Designing an antibody Fv against HycH

The site on the formate hydrogenlyase maturation protein HycH poses a problem of mixed chemistry. Its helices and a connecting loop place acidic, basic and nonpolar groups close together, so a binder must complement one without offending its neighbours.

The target sequence is: MDRYSQYSQPVVLFYALNQKFVDSDEDVPEQSQQVMYYSLAIGHHVGVIDCFKPILQCTYEQYKQWLDKLPESESKRKLAGLIKFGEIMIDVTHINGLALILSKNRPHFSDQECEWTDILMANFAAIQKEPAMYLMVKRKG

The starting Fv is: VH: QVQLQESGPGLVKPSQTLSLTCSFSGFSISTSRSASGWIRQPSGKGLEWLAHIFSSGIIYYNPSLKSRLTISKDTSKNQVSLKITSVTAADTAVYFCAHLDLSTRILEYWGQGTLVTVSS VL: DIQMTQSTSSLSASVGDRVTITCRASQSILTVLNWYQQKPGKAVKLLIYYASNLASGVPSRFSGSGSGTDYTLTISSLQQEDFATYFCQQSYVASSTFGQGTKLEIK

Folding the sequences together gives this model.
């Protein structure tokens, strides 16, 4: 039995994180502080992130099938970066393009992809309000 | 021809549980890519979304009311129900049920509404 | 929550007038905004979806426009049956919210 048997096939995990630097009186939850420091120090390299609950999980094949439903665009290329690099970061500079292509292309999505879209859109709205937030998307297995 | 009809108690005393039922005809609430839900309108005020339940069983609640709301469906009766616990005068409103396509989240079909008054 | 504001609660107009109703979101909703018509004793009716698309069966005198945070509904030549209350709604997130409504009354 493979030591990674909890992943019977590759998965894609989305995490909501915060880049906000804390060296003042501003309160940051302990868990977010760890992720923030670790992400900044080593980028997306991430034993610590694996301790957090992902906001969204799908299989790698489901991710690819979902992307195939999107028209060619800079936003699709950003999401396709997961296929190329195994991980991507989505921040305030990306969310308008992503929100547009996801919301406008919902008629082509499965029920499950619509649920995933709802999760992402809520997080895009949160990033609009707190631009230090970002999403980290990783492939595992 | 899609029709939605609300059924409710009319009058509820404070602190009790308000129960509402929406009956659907002309389509099935099990239809893929669909959701059904509840919106309310206090007298002289705007519309407030309360909850919806997807054909898949996924539920969304208005976060400000989530602790008091329960939405459910009965597919054999083609009905969606809402309960609101611990009601106060602020819960006096016309309650609408509505149906939406999950793809667009547009509220395509609405009931006519049922008035619920919370009063001693 | 994304708040929707309709700053005008009531408008008076005459048949034949051009009427514009406005709606503002507290943050960008990227045209994911719908318009509804409400008449007493009747089911609420969808007019416009995704800011500018006319719903099936809605007369062409209705149109919608806008982007970002600012949206408008226009009735190009008001008819007797158009006296009603009009609501905007954001559906950008699943926790959707509505404007307070604009009542269009006969002058």
């Amino acid at each position: 039995m493979d030591r990674y048997s909890q992943y019977s096939q590759p998965v894609v995990l989305f995490y909501a994180l915060n880049q906000k630097f804390v060296d003042s009186d501003e309160d940051v939850p302990e868990q977010s502080q760890q992720v923030m420091y670790y992400s900044l120090a080593i980028g997306h390299h991430v034993g610590v992130i694996d301790c957090f609950k992902p906001i969204l999980q799908c299989t790698y094949e489901q991710y690819k099938q979902w992307l195939d439903k999107l028209p060619e665009s800079e936003s699709k290329r950003k999401l396709a970066g997961l296929i190329k690099f195994g991980e991507i970061m989505i921040d305030v500079t990306h969310i308008n393009g992503l929100a547009l292509i996801l919301s406008k292309n919902r008629p082509h999505f499965s029920d499950q992809e619509c649920e995933w879209t709802d999760i992402l859109m809520a997080n895009f709205a949160a990033i609009q309000k707190e631009p230090a937030m970002y999403l980290m998307v990783k492939r595992k297995g | 021809q899609v029709q939605l009809q609300e059924s409710g108690p009319g009058l509820v005393k404070p602190s009790q549980t308000l129960s509402l039922t929406c009956s659907f005809s002309g389509f099935s609430i099990s239809t893929s890519r669909s959701a059904s839900g509840w919106i309310r309108q206090p007298s002289g005020k705007g519309l407030e979304w309360l909850a919806h339940i997807f054909s898949s069983g996924i539920i969304y609640y208005n976060p400000s009311l989530k602790s008091r709301l329960t939405i459910s469906k009965d597919t054999s009766k083609n009905q969606v129900s809402l309960k609101i616990t611990s009601v106060t005068a602020a819960d006096t409103a016309v309650y609408f049920c509505a149906h939406l396509d999950l793809s667009t989240r547009i509220l395509e079909y609405w009931g006519q509404g049922t008035l619920v008054t919370v009063s001693s | 929550d994304i708040q929707m504001t309709q700053s005008t609660s009531s408008l008076s107009a005459s048949v034949g007038d051009r009427v514009t109703i406005t709606c503002r979101a507290s943050q960008s909703i990227l045209t994911v905004l719908n318009w509804y018509q409400q008449k007493p004793g009747k089911a609420v009716k969808l007019l416009i979806y995704y800011a500018s698309n006319l719903a099936s069966g809605v007369p062409s005198r209705f149109s919608g426009s806008g982007s970002g945070t600012d949206y408008t509904l226009t009735i190009s030549s008001l008819q007797q049956e158009d006296f009603a209350t009009y609501f905007c709604q954001q559906s950008y997130v699943a926790s959707s919210t509505f404007g307070q409504g604009t009542k269009l009354e006969i002058k």

Binder residues carry H: or L: for the heavy or light chain, unprefixed residues belong to the target, and numbering runs sequentially along each chain. All structures and effects on binding are computed predictions, not measurements. Each variant is made from, and compared with, the working design, the best one so far.

1. Q: H:F54, in CDR-H2, only grazes D118. Is H:F54Y expected to weaken or strengthen the binder's grip?

A: It is expected to strengthen it, and the edit is kept. The tyrosine hydrogen-bonds to D118, probably giving the carboxylate a partner that the bare ring cannot supply.

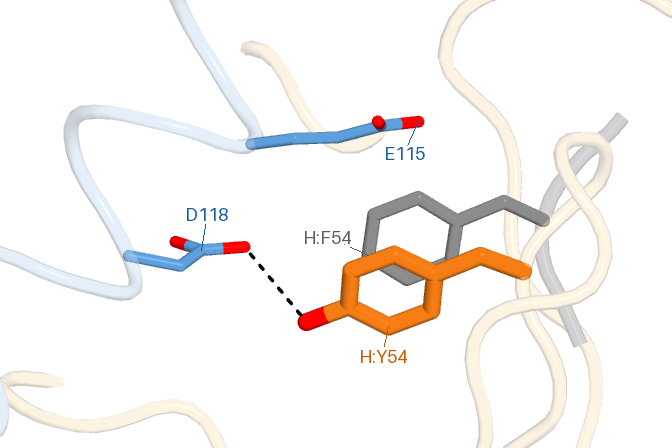
H:F54Y is shown near E115 and D118, with the old side chain gray, the new one orange and target residues blue. In every panel, a dashed line is a polar contact in that particular model; the text counts only contacts that most of the models share.

2. Q: H:R33, in CDR-H1, hydrogen-bonds to the backbone of P107 and F109, rests against D111 and bonds to it through its own backbone. Is H:R33Q predicted to strengthen or weaken binding?

A: It is predicted to weaken it, so arginine stays. Glutamine keeps the bonds to F109 and D111 but loses the P107 bond and the D111 packing. Arginine's reach and multiple donors likely suit this stretch of backbone better.

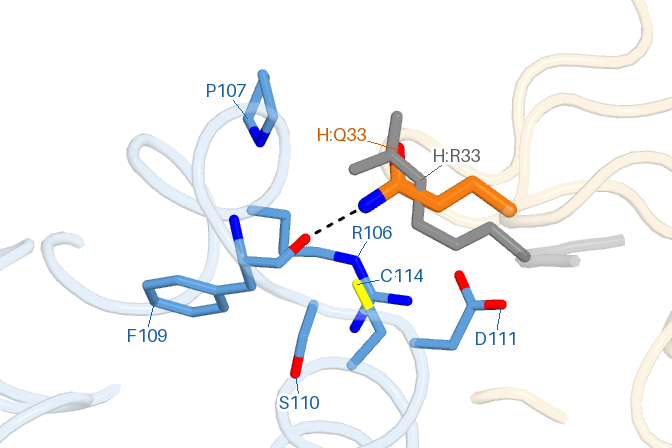
H:R33Q is shown with P107, F109 and D111.

3. Q: H:S103, in CDR-H3, brushes R106, P107 and C114. Does H:S103P gain or lose predicted affinity?

A: Neither; predicted affinity is about the same, and serine stays. Proline lies against R106 and makes a backbone hydrogen bond to it, but these contacts bring no evident benefit.

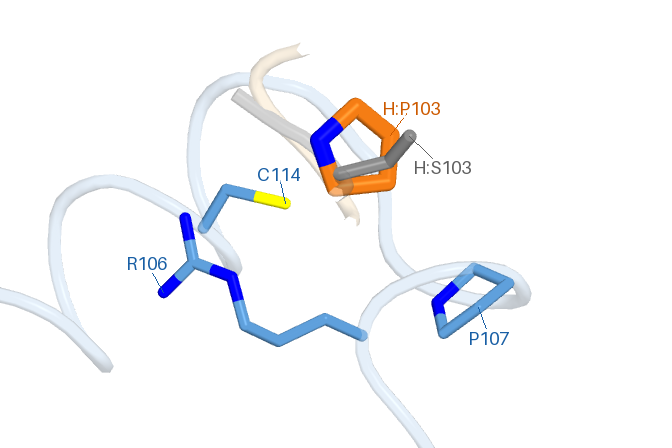
H:S103P is shown with R106, P107 and C114.

4. Q: L:Y92, in CDR-L3, sits against A99, M121 and A125 and hydrogen-bonds to Q128. Is modelled binding preserved in L:Y92V?

A: No, modelled binding is greatly reduced, and the edit is dropped. The variant cannot be placed reliably on the target, so its contacts are unknown. Valine is probably too short to cover this nonpolar patch.

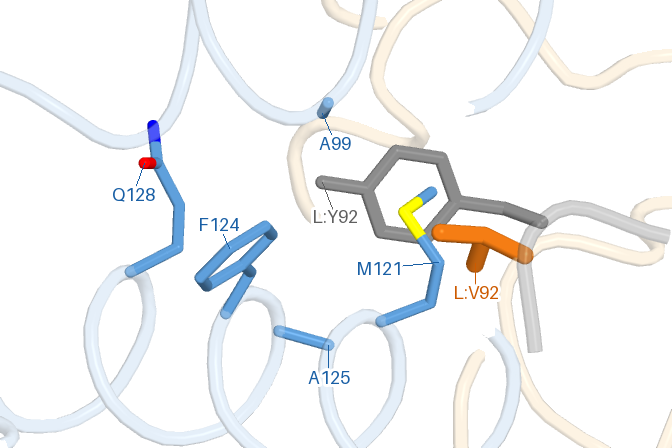
L:Y92V is shown with A99, M121, F124, A125 and Q128.

5. Q: H:L102, in CDR-H3, makes a backbone hydrogen bond to R106, while L:V93, in CDR-L3, skims M121, A122 and A125. Does H:L102R/L:V93G retain, exceed or fall short of the working design's predicted binding?

A: It is predicted to fall far short, and neither edit is kept. No dependable complex emerges. Arginine may be repelled by R106, or glycine may loosen its loop, but the two effects cannot be separated.

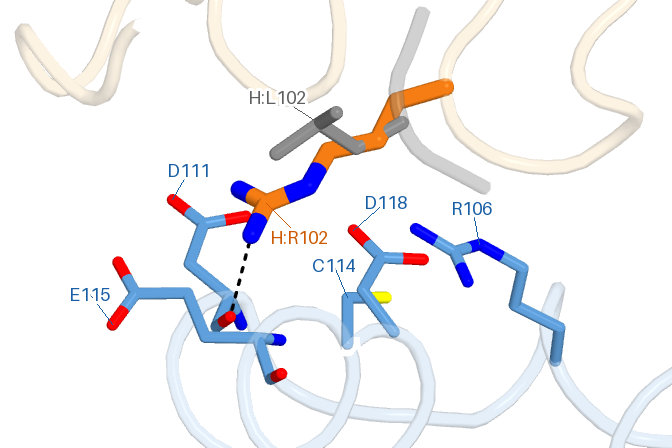
H:L102R is shown with R106, D111, C114, E115 and D118.

6. Q: H:T104, in CDR-H3, has no lasting contact with the target. Should H:T104Y weaken or strengthen the modelled grip?

A: It strengthens the modelled grip and joins the working design. The ring lies on P107, and new packing appears between H:R33 and S110, H:Y54 and E115, and H:S103 and P107, while L:Y92 loses its Q128 bond. Aromatic rings pair well with proline, though the gain may owe as much to this wider settling.

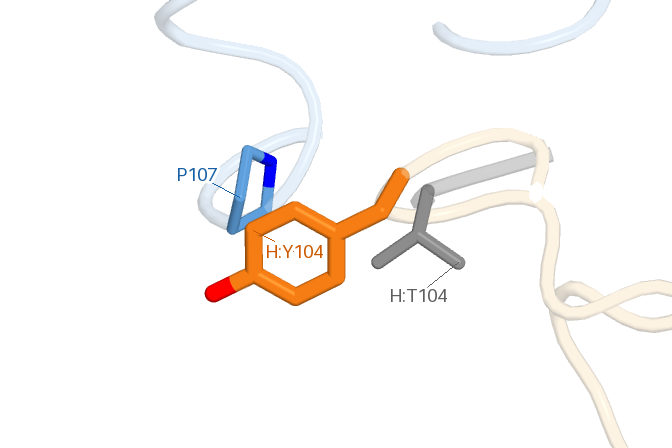
H:T104Y is shown with P107.

7. Q: H:S103 now rests on P107. L:Q27, in CDR-L1, hydrogen-bonds to Q128 and the A125 backbone and leans on K129. Is H:S103L/L:Q27Y predicted to strengthen or weaken binding?

A: It is predicted to weaken it sharply, and both edits are dropped. Leucine still meets P107, while tyrosine lies against Q128 and K129 without glutamine's hydrogen bonds. L:Y92 regains its Q128 bond, and H:R33 leaves S110. Tyrosine's bulk or the lost bonds may contribute, but neither edit is tested alone.

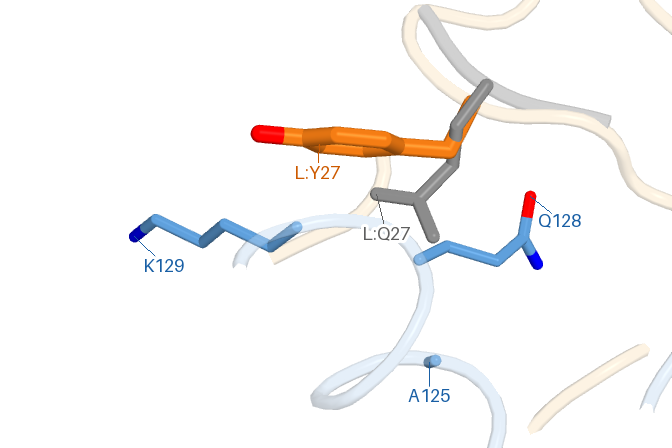
L:Q27Y is shown with A125, Q128 and K129.

8. Q: L:V32, in CDR-L1, just reaches the target's S103. Does L:V32Y gain or lose computed affinity?

A: It loses computed affinity and is set aside. Tyrosine presses against L100 and S103 and hydrogen-bonds to the L100 backbone. Bonds also form from H:R33 to the R106 backbone and from L:Y92 to Q128, but L:Y50 loses its bond to the S103 backbone. The large ring may crowd its neighbours.

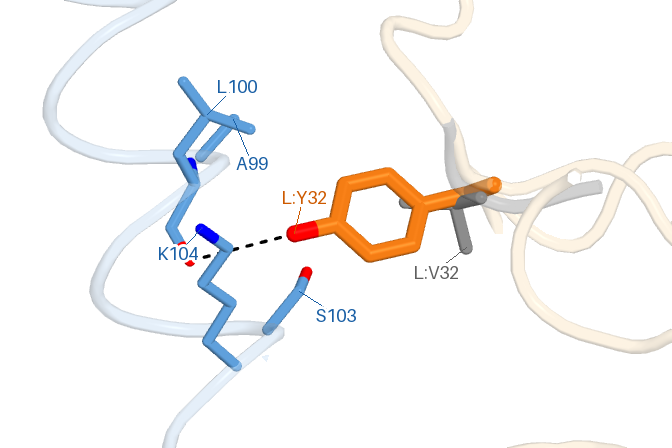
L:V32Y is shown with the target's A99, L100, S103 and K104.

9. Q: H:L102 holds R106 through a backbone hydrogen bond. Is predicted binding preserved in H:L102D?

A: No, predicted binding is reduced, so leucine stays. Aspartate keeps that bond and adds a salt bridge to R106, while H:Y60 engages D118 and L:Y92 bonds to Q128. However, H:Y54 loses its D118 bond and E115 packing, and H:R33 leaves S110. An added carboxylate may sit poorly near the target's own acids.

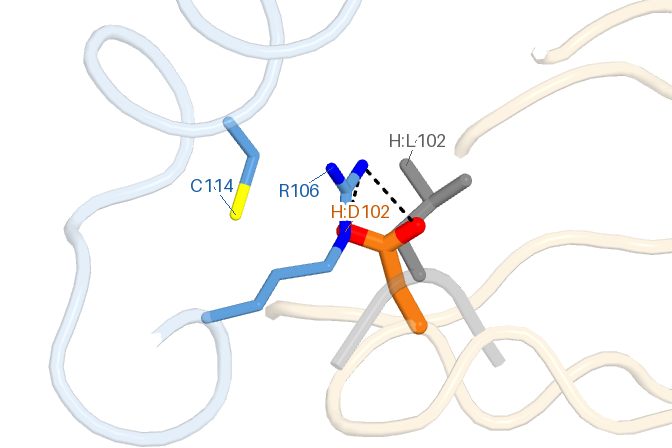
H:L102D is shown with R106 and C114.

10. Q: H:R105, in CDR-H3, forms a salt bridge with D118 while lying against the like-charged R106. Does H:R105W retain, exceed or fall short of the working design's modelled binding?

A: It retains about the same modelled binding and is not adopted. Tryptophan makes only glancing contact with R106 and D118. Relief of repulsion plausibly offsets the lost salt bridge.

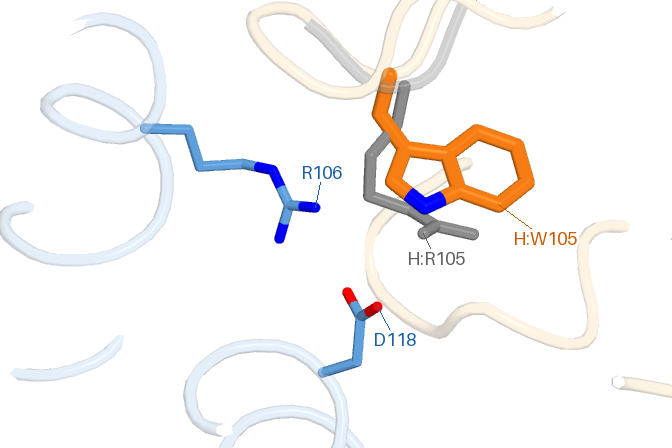
H:R105W is shown with R106 and D118.

11. Q: H:R105 still contacts R106 and D118, and L:V32 grazes the target's S103. Is H:R105L/L:V32H expected to weaken or strengthen the grip?

A: It is expected to strengthen it, and both edits are kept. Leucine rests on R106, and histidine both contacts and hydrogen-bonds to S103. H:R33 bonds to the R106 backbone and H:Y60 engages D118, while H:Y54 and H:S56 let go of E115. Leucine may offer packing without repulsion, and histidine a polar ring smaller than tyrosine's, but the credit belongs to the pair.

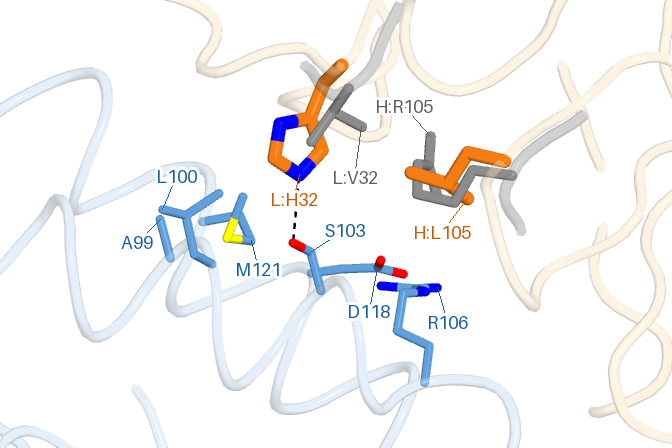
H:R105L/L:V32H is shown with the target's L100, S103, R106 and D118.

12. Q: H:S103 touches P107, and L:Q27 bonds to A125 and Q128 and leans on K129. Is H:S103R/L:Q27R predicted to strengthen or weaken binding?

A: Neither; predicted binding stays about the same, and the working design stands. H:R103 meets P107, and L:R27 keeps only the K129 contact. Elsewhere, the E115 contacts return, H:R33 trades its R106 bond and P107 packing for contact with C114, and H:Y60 loses its D118 bond. These shifts may cancel, and glutamine's hydrogen bonds appear not to be essential.

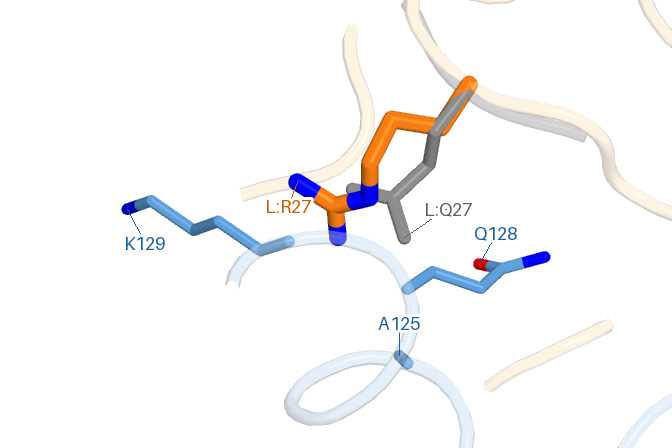
L:Q27R is shown with A125, Q128 and K129.

13. Q: L:S28, in CDR-L1, hydrogen-bonds to Q128 through its backbone. Does L:S28K gain or lose predicted affinity?

A: Neither; predicted affinity is essentially unchanged, and serine stays. The backbone bond survives, H:L102 meets C114, and L:Y92 bonds to Q128. The side chain likely matters little because the main chain makes the contact.

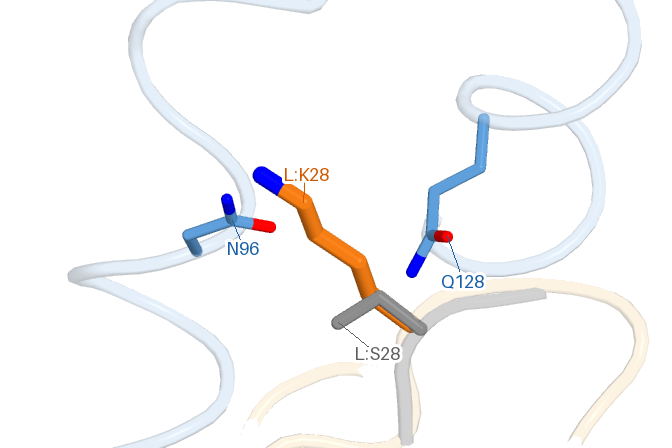
L:S28K is shown with N96 and Q128.

14. Q: H:Y104 lies against P107. Is computed binding preserved in H:Y104R?

A: Yes, computed binding is essentially preserved, though tyrosine stays. Arginine finds no stable contact, and H:R33 exchanges its R106 bond for packing against C114. The ring's contact with P107 therefore seems insufficient to explain the earlier gain over threonine.

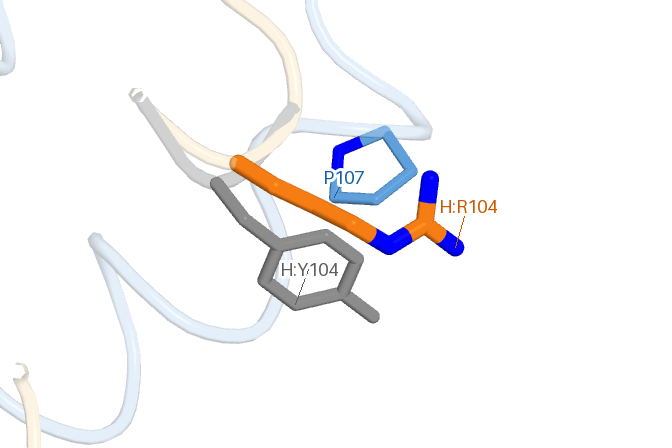
H:Y104R is shown with P107.

15. Q: H:L107, in CDR-H3, makes no consistent contact with the target. Does H:L107K retain, exceed or fall short of the working design's predicted binding?

A: It is predicted to fall far short and is dropped. The complex can no longer be modelled with confidence, and target contacts do not explain why. Leucine may support the loop's base or the pairing of the chains, where a charge would be disruptive.

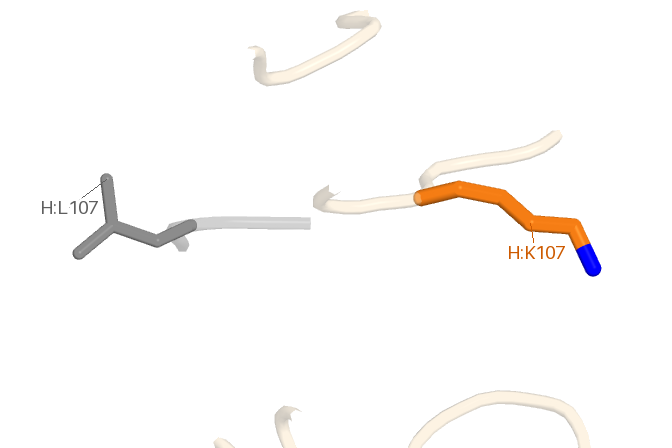
H:L107K is shown laid onto the working design's pose, with no target residue near enough to draw.

The best design overall is H:F54Y/H:T104Y/H:R105L/L:V32H. It is predicted to bind far better than the starting Fv, with a confidently modelled interface.

Its sequence is: VH: QVQLQESGPGLVKPSQTLSLTCSFSGFSISTSRSASGWIRQPSGKGLEWLAHIYSSGIIYYNPSLKSRLTISKDTSKNQVSLKITSVTAADTAVYFCAHLDLSYLILEYWGQGTLVTVSS VL: DIQMTQSTSSLSASVGDRVTITCRASQSILTHLNWYQQKPGKAVKLLIYYASNLASGVPSRFSGSGSGTDYTLTISSLQQEDFATYFCQQSYVASSTFGQGTKLEIK

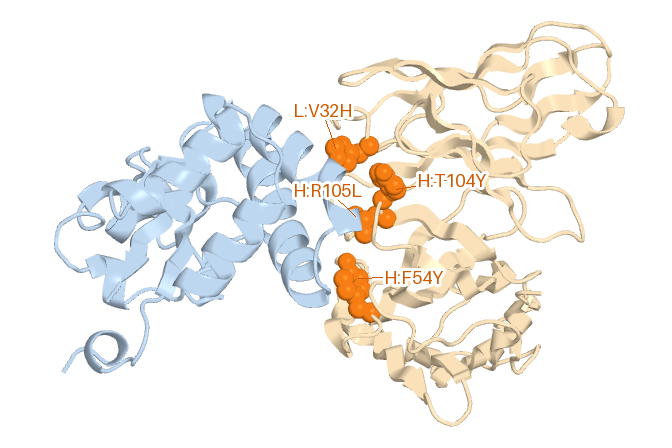
The final complex is shown with the target pale blue, the binder pale orange and the side chains that differ from the start as orange spheres.

Against this target, the predictions favor a long hydrogen-bond donor, H:R33, for the backbone from R106 to F109, and a large aromatic, L:Y92, over A99, M121, F124 and A125. They also favor a hydroxyl-bearing ring, H:Y54, facing D118. Nonpolar H:L105 against R106 and compact, polar L:H32 against the target's S103 are favored as a pair. At H:104, tyrosine is preferred to threonine, and arginine does about as well as tyrosine.

The predictions tolerate proline at H:103 and lysine at L:28 without rewarding either. They argue against shortening H:R33 or L:Y92, placing tyrosine at L:32, or introducing charge at H:L102 or H:L107. Added contacts alone are a poor guide, since a new salt bridge or hydrogen bond can accompany weaker predicted binding.